Researcher: How does a binder grip a surface where acidic and basic side chains crowd beside exposed hydrophobic ones? That is the problem posed by this bacterial phosphotyrosine protein phosphatase I domain-containing protein.

The target sequence is MKVVPDNKARFSMIRVLFICSQNRLRSPTAERVFSTYPGIETDSAGLGNNANVPLSTEKIEWASLIFVMEQAHKKKLSKKYKPFLNGKKLICLGIPDDFDFMQAELVEILKKKVEPFL

The starting minibinder is SEFERKWKKLEEEILAGLNEEEREQVKELLREIRKVETEEEMVYLFNQVFKIVAGYPKVEELAIDAKKLYRDHYRAILRERRRRNQ

A model of the two together, with the target as the first chain:
């Protein structure tokens, strides 16, 4: 007996990319928090020179919904990657760099700010 | 391979944290994940795993780790296939 439904058209999915500067705290937390939500696949990257996982055009092309943490991230992303952003929904969450990885307050802020767009 | 070693370790740890019924269900789902042909199938099957493990925070963390590991593996396979087809 198949575990997967026969009709592939029923596997709709939103591809969500979270971006911050260093990809150590805010964006990896977001990736992890939402990775279990039904119908969603998540990924994360950083715009900074020393980012843990640097942003790439492959990740931008993969995503349909992009969240950045700060307005400066939105401006930098738009400047550096403009040709790859066509058709991508780009949202700034306004979450400052004040939180540790998986800090409970950060998790709750992310849920409140991200869920309306899912 | 490095992927197979990591996958086997995560699978063993996930299954060890579950009761008998849950273990059999998750074991079958993880087997089916290895056969997926699309990212959509992969995400659907992992979501079924998450439904089962939701009551076990430590096991849920392991399942999230397994999803990330498999996704990276799957994307590497796709990149290799595109390279060969050029």
């Amino acid at each position: 007996m198949k575990v997967v439904p026969d009709n592939k058209a029923r596997f709709s999915m939103i591809r969500v990319l979270f971006i911050c500067s260093q990809n150590r705290l805010r964006s990896p937390t977001a990736e992890r928090v939402f990775s279990t939500y039904p119908g969603i696949e998540t990924d994360s990257a950083g715009l900074g020179n020393n980012a843990n996982v640097p942003l790439s055009t492959e990740k931008i092309e993969w995503a349909s919904l992009i969240f950045v943490m700060e307005q400066a991230h939105k401006k930098k992303l738009s400047k550096k990657y403009k040709p790859f952003l066509n058709g991508k929904k780009l949202i700034c969450l306004g979450i400052p760099d004040d939180f540790d990885f998986m800090q409970a307050e950060l998790v709750e802020i992310l849920k409140k700010k991200v869920e309306p767009f899912l | 391979s490095e992927f197979e070693r990591k996958w086997k370790k995560l699978e063993e740890e996930i299954l060890a944290g579950l009761n008998e019924e849950e273990r059999e269900q998750v074991k079958e789902l993880l087997r089916e994940i290895r056969k997926v042909e699309t990212e959509e199938e992969m995400v659907y099957l992992f979501n079924q795993v998450f439904k089962i493990v939701a009551g076990y925070p430590k096991v849920e963390e392991l399942a999230i780790d397994a999803k990330k590991l498999y996704r990276d593996h799957y994307r590497a396979i796709l990149r290799e296939r595109r390279r060969r087809n050029q």

Modeller: It has to pair the charges while covering the greasy patches. The structures and binding effects here are all computed estimates, with no experimental test behind them.

Researcher: Each trial mutates the incumbent, the best design so far. The first is E61D, in binder helix 4, where glutamate has a backbone hydrogen bond with target R32.

Modeller: Predicted binding is essentially unchanged. Aspartate keeps that bond and adds a salt bridge to R32, with no evident benefit, so the starting design stays.

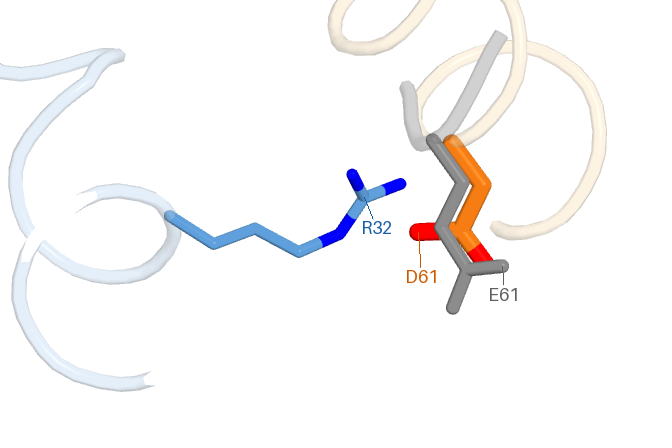
Binder E61D beside target R32, with the old side chain gray, the new one orange and target residues blue. Here and below, any dashes link polar atoms that lie close in one sampled model; the text counts only contacts that most of the models share.

Researcher: What about E39H? This helix 3 glutamate lies against target M13 and W62, hydrogen-bonds to W62 and pairs with R15, though target E41 is close.

Modeller: It reduces predicted binding, and the binder has no reliable placement. Mostly neutral histidine is probably a poor partner for target R15.

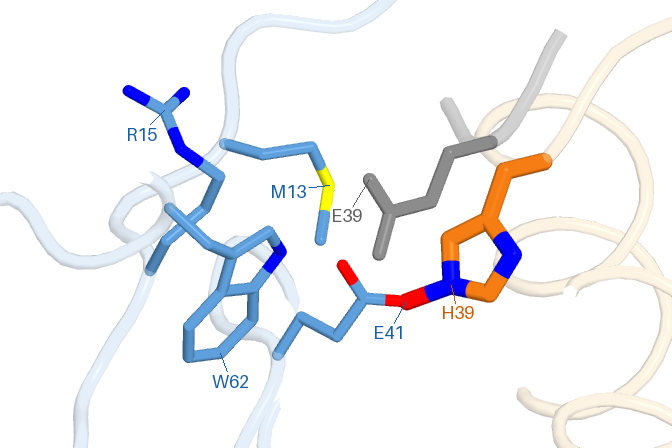
Binder E39H with target M13, R15, E41 and W62.

Researcher: Y56K changes a binder loop residue that has no stable contact with the target.

Modeller: Predicted binding improves greatly, making this the incumbent. Lysine makes no lasting contact either, so the interface contacts do not explain the gain.

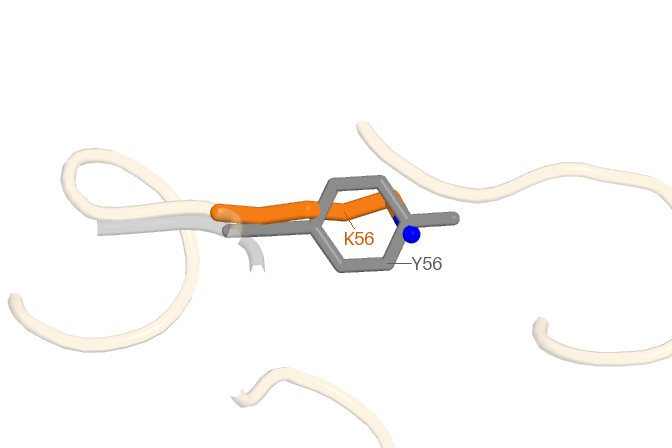
Binder Y56K, with no target residue near enough to draw.

Researcher: And E40R, in helix 3? The glutamate rests on target F11 and M13 and forms a salt bridge with R15.

Modeller: That leaves predicted binding about level. Arginine gives up M13 and R15 but still touches F11 and hydrogen-bonds to its backbone, which may compensate.

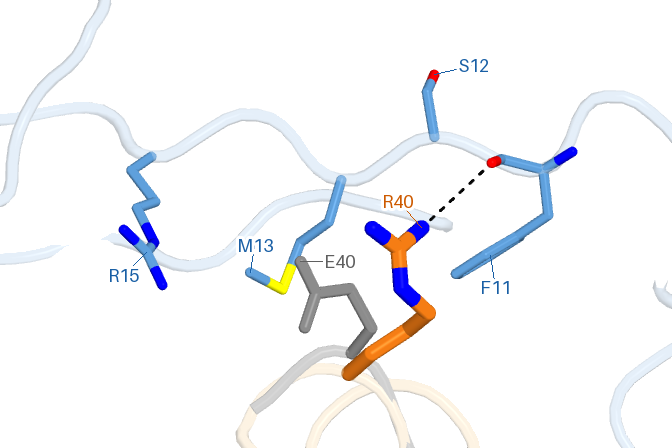
Binder E40R with target F11, S12, M13 and R15.

Researcher: F50H and D65A come together. Binder F50 in helix 3 touches target T36, and binder D65 in helix 4 pairs with target R32.

Modeller: Predicted binding is sharply reduced, and no convincing complex emerges. A more polar ring, a missing charge or both could be responsible.

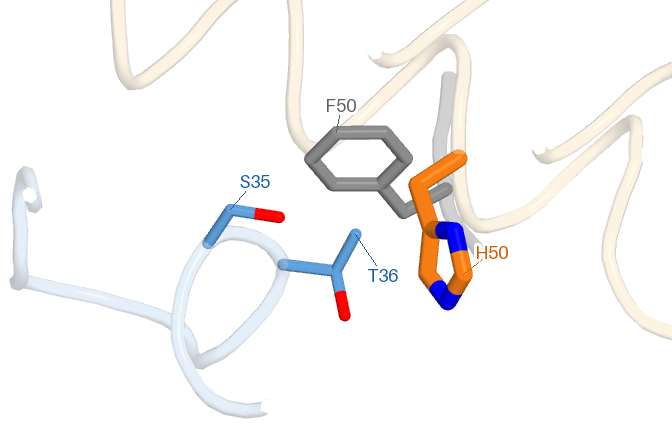
Binder F50H with target S35 and T36.

Researcher: What does K68F do? This helix 4 lysine only grazes target E31.

Modeller: It improves predicted binding and joins Y56K in the incumbent. The ring lies against target E31, R32 and S35, probably covering the nonpolar parts of their side chains. Meanwhile, binder R75 gains a salt bridge to target E41, and binder R71 loses one to target D43.

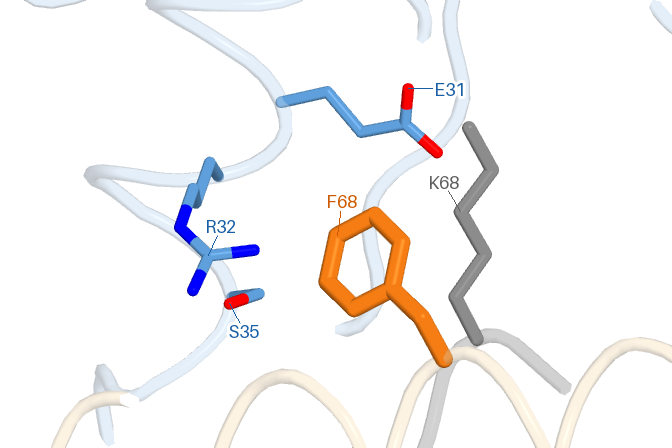
Binder K68F with target E31, R32 and S35.

Researcher: K58E reverses a charge in binder helix 4, at a position with no regular target partner.

Modeller: There is no real change in predicted binding. The glutamate finds no partner either, which may be why the charge matters little.

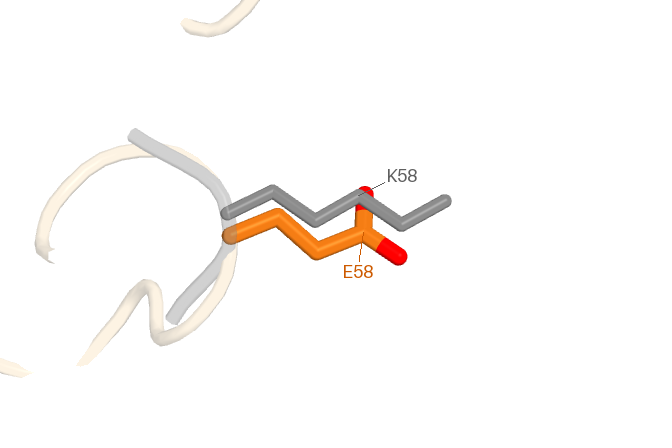
Binder K58E, with no target residue in drawing range.

Researcher: F68Y adds a hydroxyl to the binder ring that covers target E31, R32 and S35.

Modeller: Predicted binding drops steeply, so F68 stays. Tyrosine keeps those contacts and hydrogen-bonds to the E31 backbone. Binder R71 gains salt bridges to target E41 and D43, while binder R75 loses its bridge to that E41. Stripping water from the hydroxyl may cost more than its bond repays, though the contacts alone do not explain the loss.

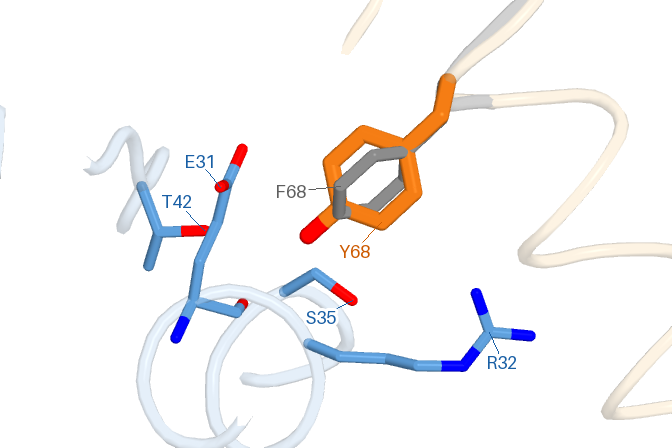
Binder F68Y with target E31, R32, S35 and T42.

Researcher: How about V43Y with L69F? Binder V43 in helix 3 sits against target M13 and E41, while binder L69 in helix 4 has no consistent contact.

Modeller: The pair greatly reduces predicted binding. Y43 keeps target E41 but loses M13, and F69 stays unengaged. Despite new contacts elsewhere, binder E39 loses target M13 and R15. The bulky tyrosine may displace it, but L69F could contribute.

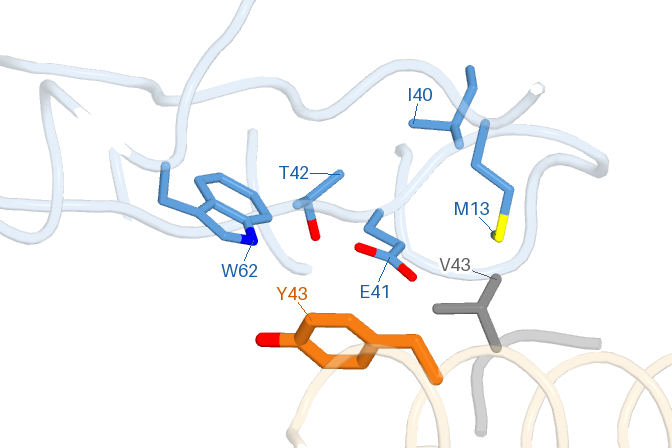
Binder V43Y with target M13, I40, E41, T42 and W62.

Researcher: E32A trims a helix 2 side chain that leans on target V3.

Modeller: Predicted binding holds about steady. Alanine still reaches V3, and binder E28 now touches it too, so this contact seems not to need a long acid at position 32.

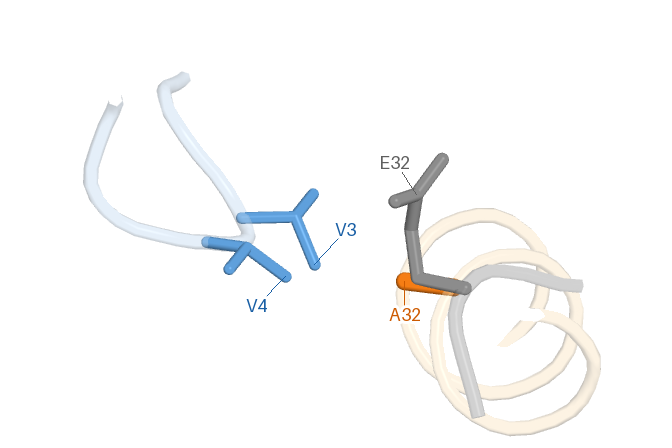
Binder E32A with target V3 and V4.

Researcher: And R71P? This helix 4 arginine pairs with target E31 and hydrogen-bonds to the backbone of target T42.

Modeller: Predicted binding is far weaker, with no dependable docking arrangement. Proline cannot make either side-chain interaction and probably distorts the helix as well.

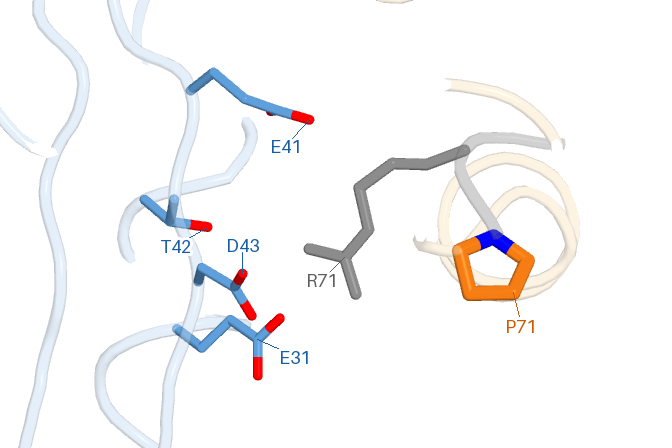
Binder R71P, laid onto the earlier design's pose, with target E31, E41, T42 and D43.

Researcher: Q25E is combined with V43L. Binder Q25 in helix 2 touches target M1, and binder V43 touches target M13 and E41.

Modeller: Together they strongly reduce predicted binding. E25 lets go of M1, L43 keeps only M13, and binder E39 again loses target M13 and R15. That repetition suggests crowding at position 43, although neither trial isolates it.

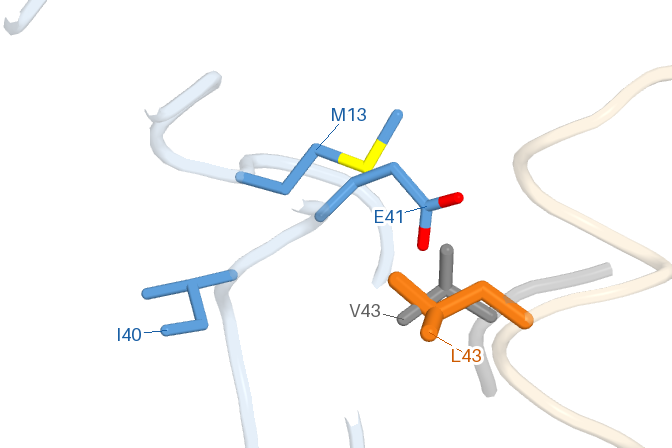
Binder V43L with target M13, I40 and E41.

Researcher: What happens with R79K, where the helix 4 arginine just brushes target E58?

Modeller: Predicted binding is much the same. Lysine has no persistent contact, and binder R75 loses its bridge to target E41. Both interactions appear dispensable.

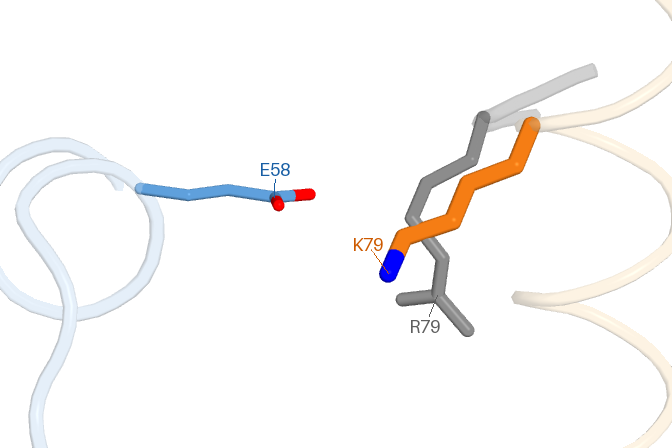
Binder R79K with target E58.

Researcher: E39Y replaces the binder glutamate that now touches target M13 and E41, pairs with R15 and hydrogen-bonds to W62.

Modeller: The reduction in predicted binding is large. Tyrosine retains only the contact with target E41, and binder E40, R75 and R82 lose salt bridges. As with histidine, a ring seems unable to replace the carboxylate beside target R15 and W62.

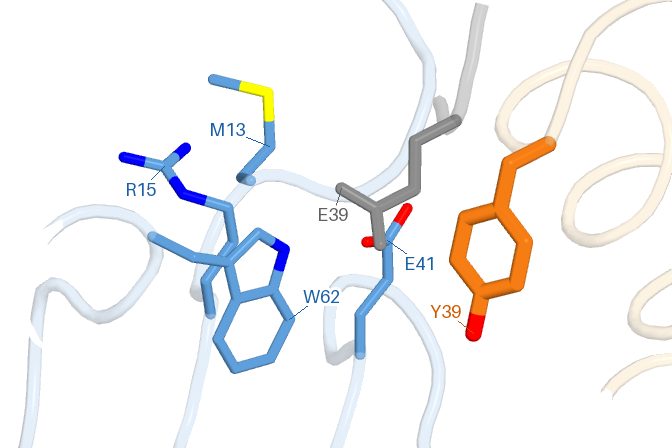
Binder E39Y with target M13, R15, E41 and W62.

Researcher: Consider F46W in binder helix 3 with E60L in helix 4. Neither original residue steadily engages the target.

Modeller: Predicted binding is improved, and both mutations enter the incumbent. Neither new residue engages it either, and binder R75 loses its bridge to target E41, so the contacts offer no explanation. An effect on the binder's own fold is possible, from either mutation or both.

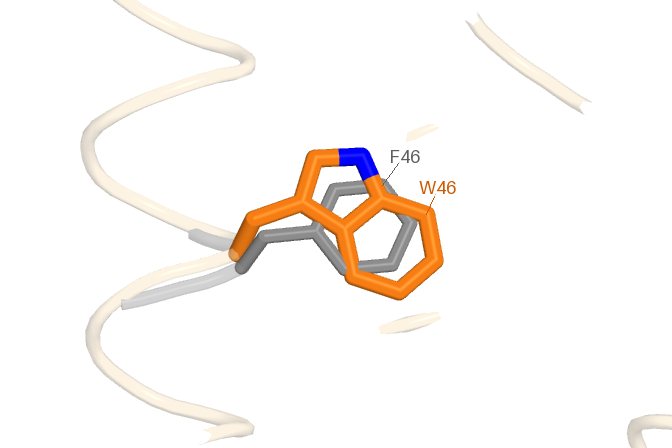
Binder F46W, with no target residue close enough to show.

Researcher: V43T alters the binder valine now nestled against target M13, G39 and E41.

Modeller: Predicted binding is effectively unchanged, so valine stays. Threonine keeps M13, loses G39 and hydrogen-bonds to E41, while binder R71 regains target D43. Its similar size probably lets it fit.

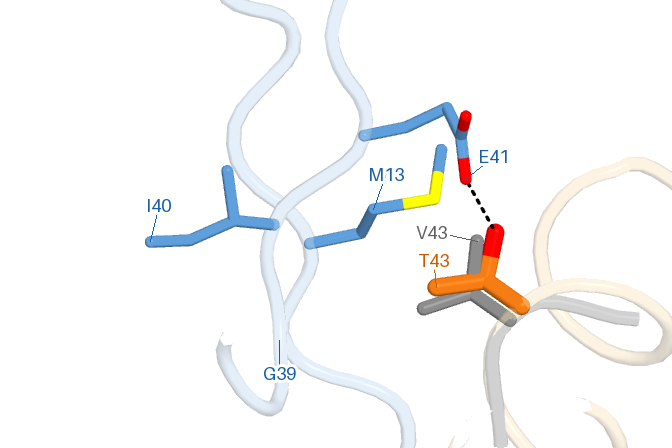
Binder V43T with target M13, G39, I40 and E41.

Researcher: And R75K? This helix 4 arginine pairs with target D43, close to the like charge of target K59.

Modeller: It makes little difference to predicted binding. Lysine loses D43 and remains near K59, and binder E61 loses its backbone bond with target R32. New links from binder K67 to target S35 and binder R71 to target E41 may offset this.

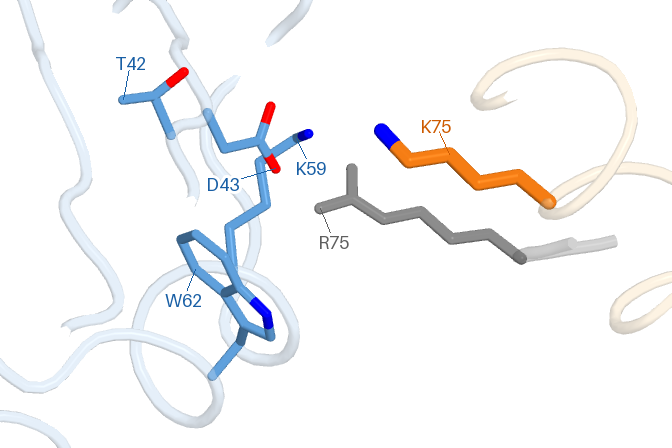
Binder R75K with target T42, D43, K59 and W62.

Researcher: Which design is best overall?

Modeller: The one carrying F46W, Y56K, E60L and K68F, whose predicted binding is greatly improved over the start, with a confidently modelled interface.

Its sequence is SEFERKWKKLEEEILAGLNEEEREQVKELLREIRKVETEEEMVYLWNQVFKIVAGKPKVLELAIDAKFLYRDHYRAILRERRRRNQ

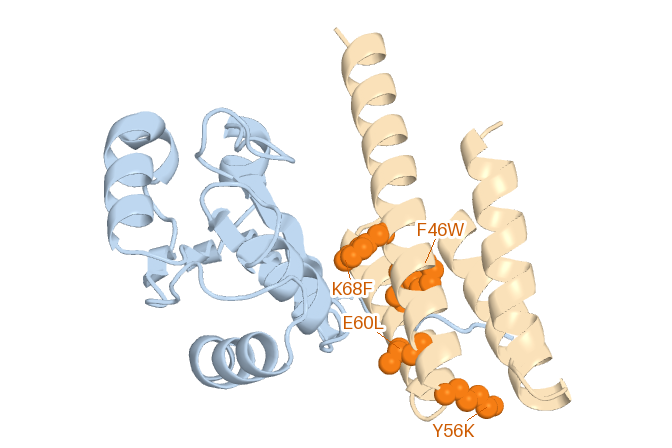
The final complex, with the target pale blue, the binder pale orange and side chains that differ from the start as orange spheres.

Researcher: What does this target want from a binder?

Modeller: On helix 3, the predictions favor glutamate at 39, facing target R15 and W62, and a compact valine or threonine at 43, against target M13. Binder L29, Y44 and L45 cover the hydrophobic patch of target V3, V4, P5 and F11, though no trial varies them.

On helix 4, they favor phenylalanine at 68, across target E31, R32 and S35, and arginine at 71, reaching target E31 and T42. Binder F50 and D65 are best retained, judging from their joint replacement. Away from the interface, they favor K56 and the W46 and L60 pair, for reasons the contacts leave open.

Binder positions 32, 40, 58, 61, 75 and 79 tolerate the mutations tried. The predictions argue against histidine or tyrosine at 39, tyrosine at 68, proline at 71 and, less certainly, anything bulkier than valine at 43.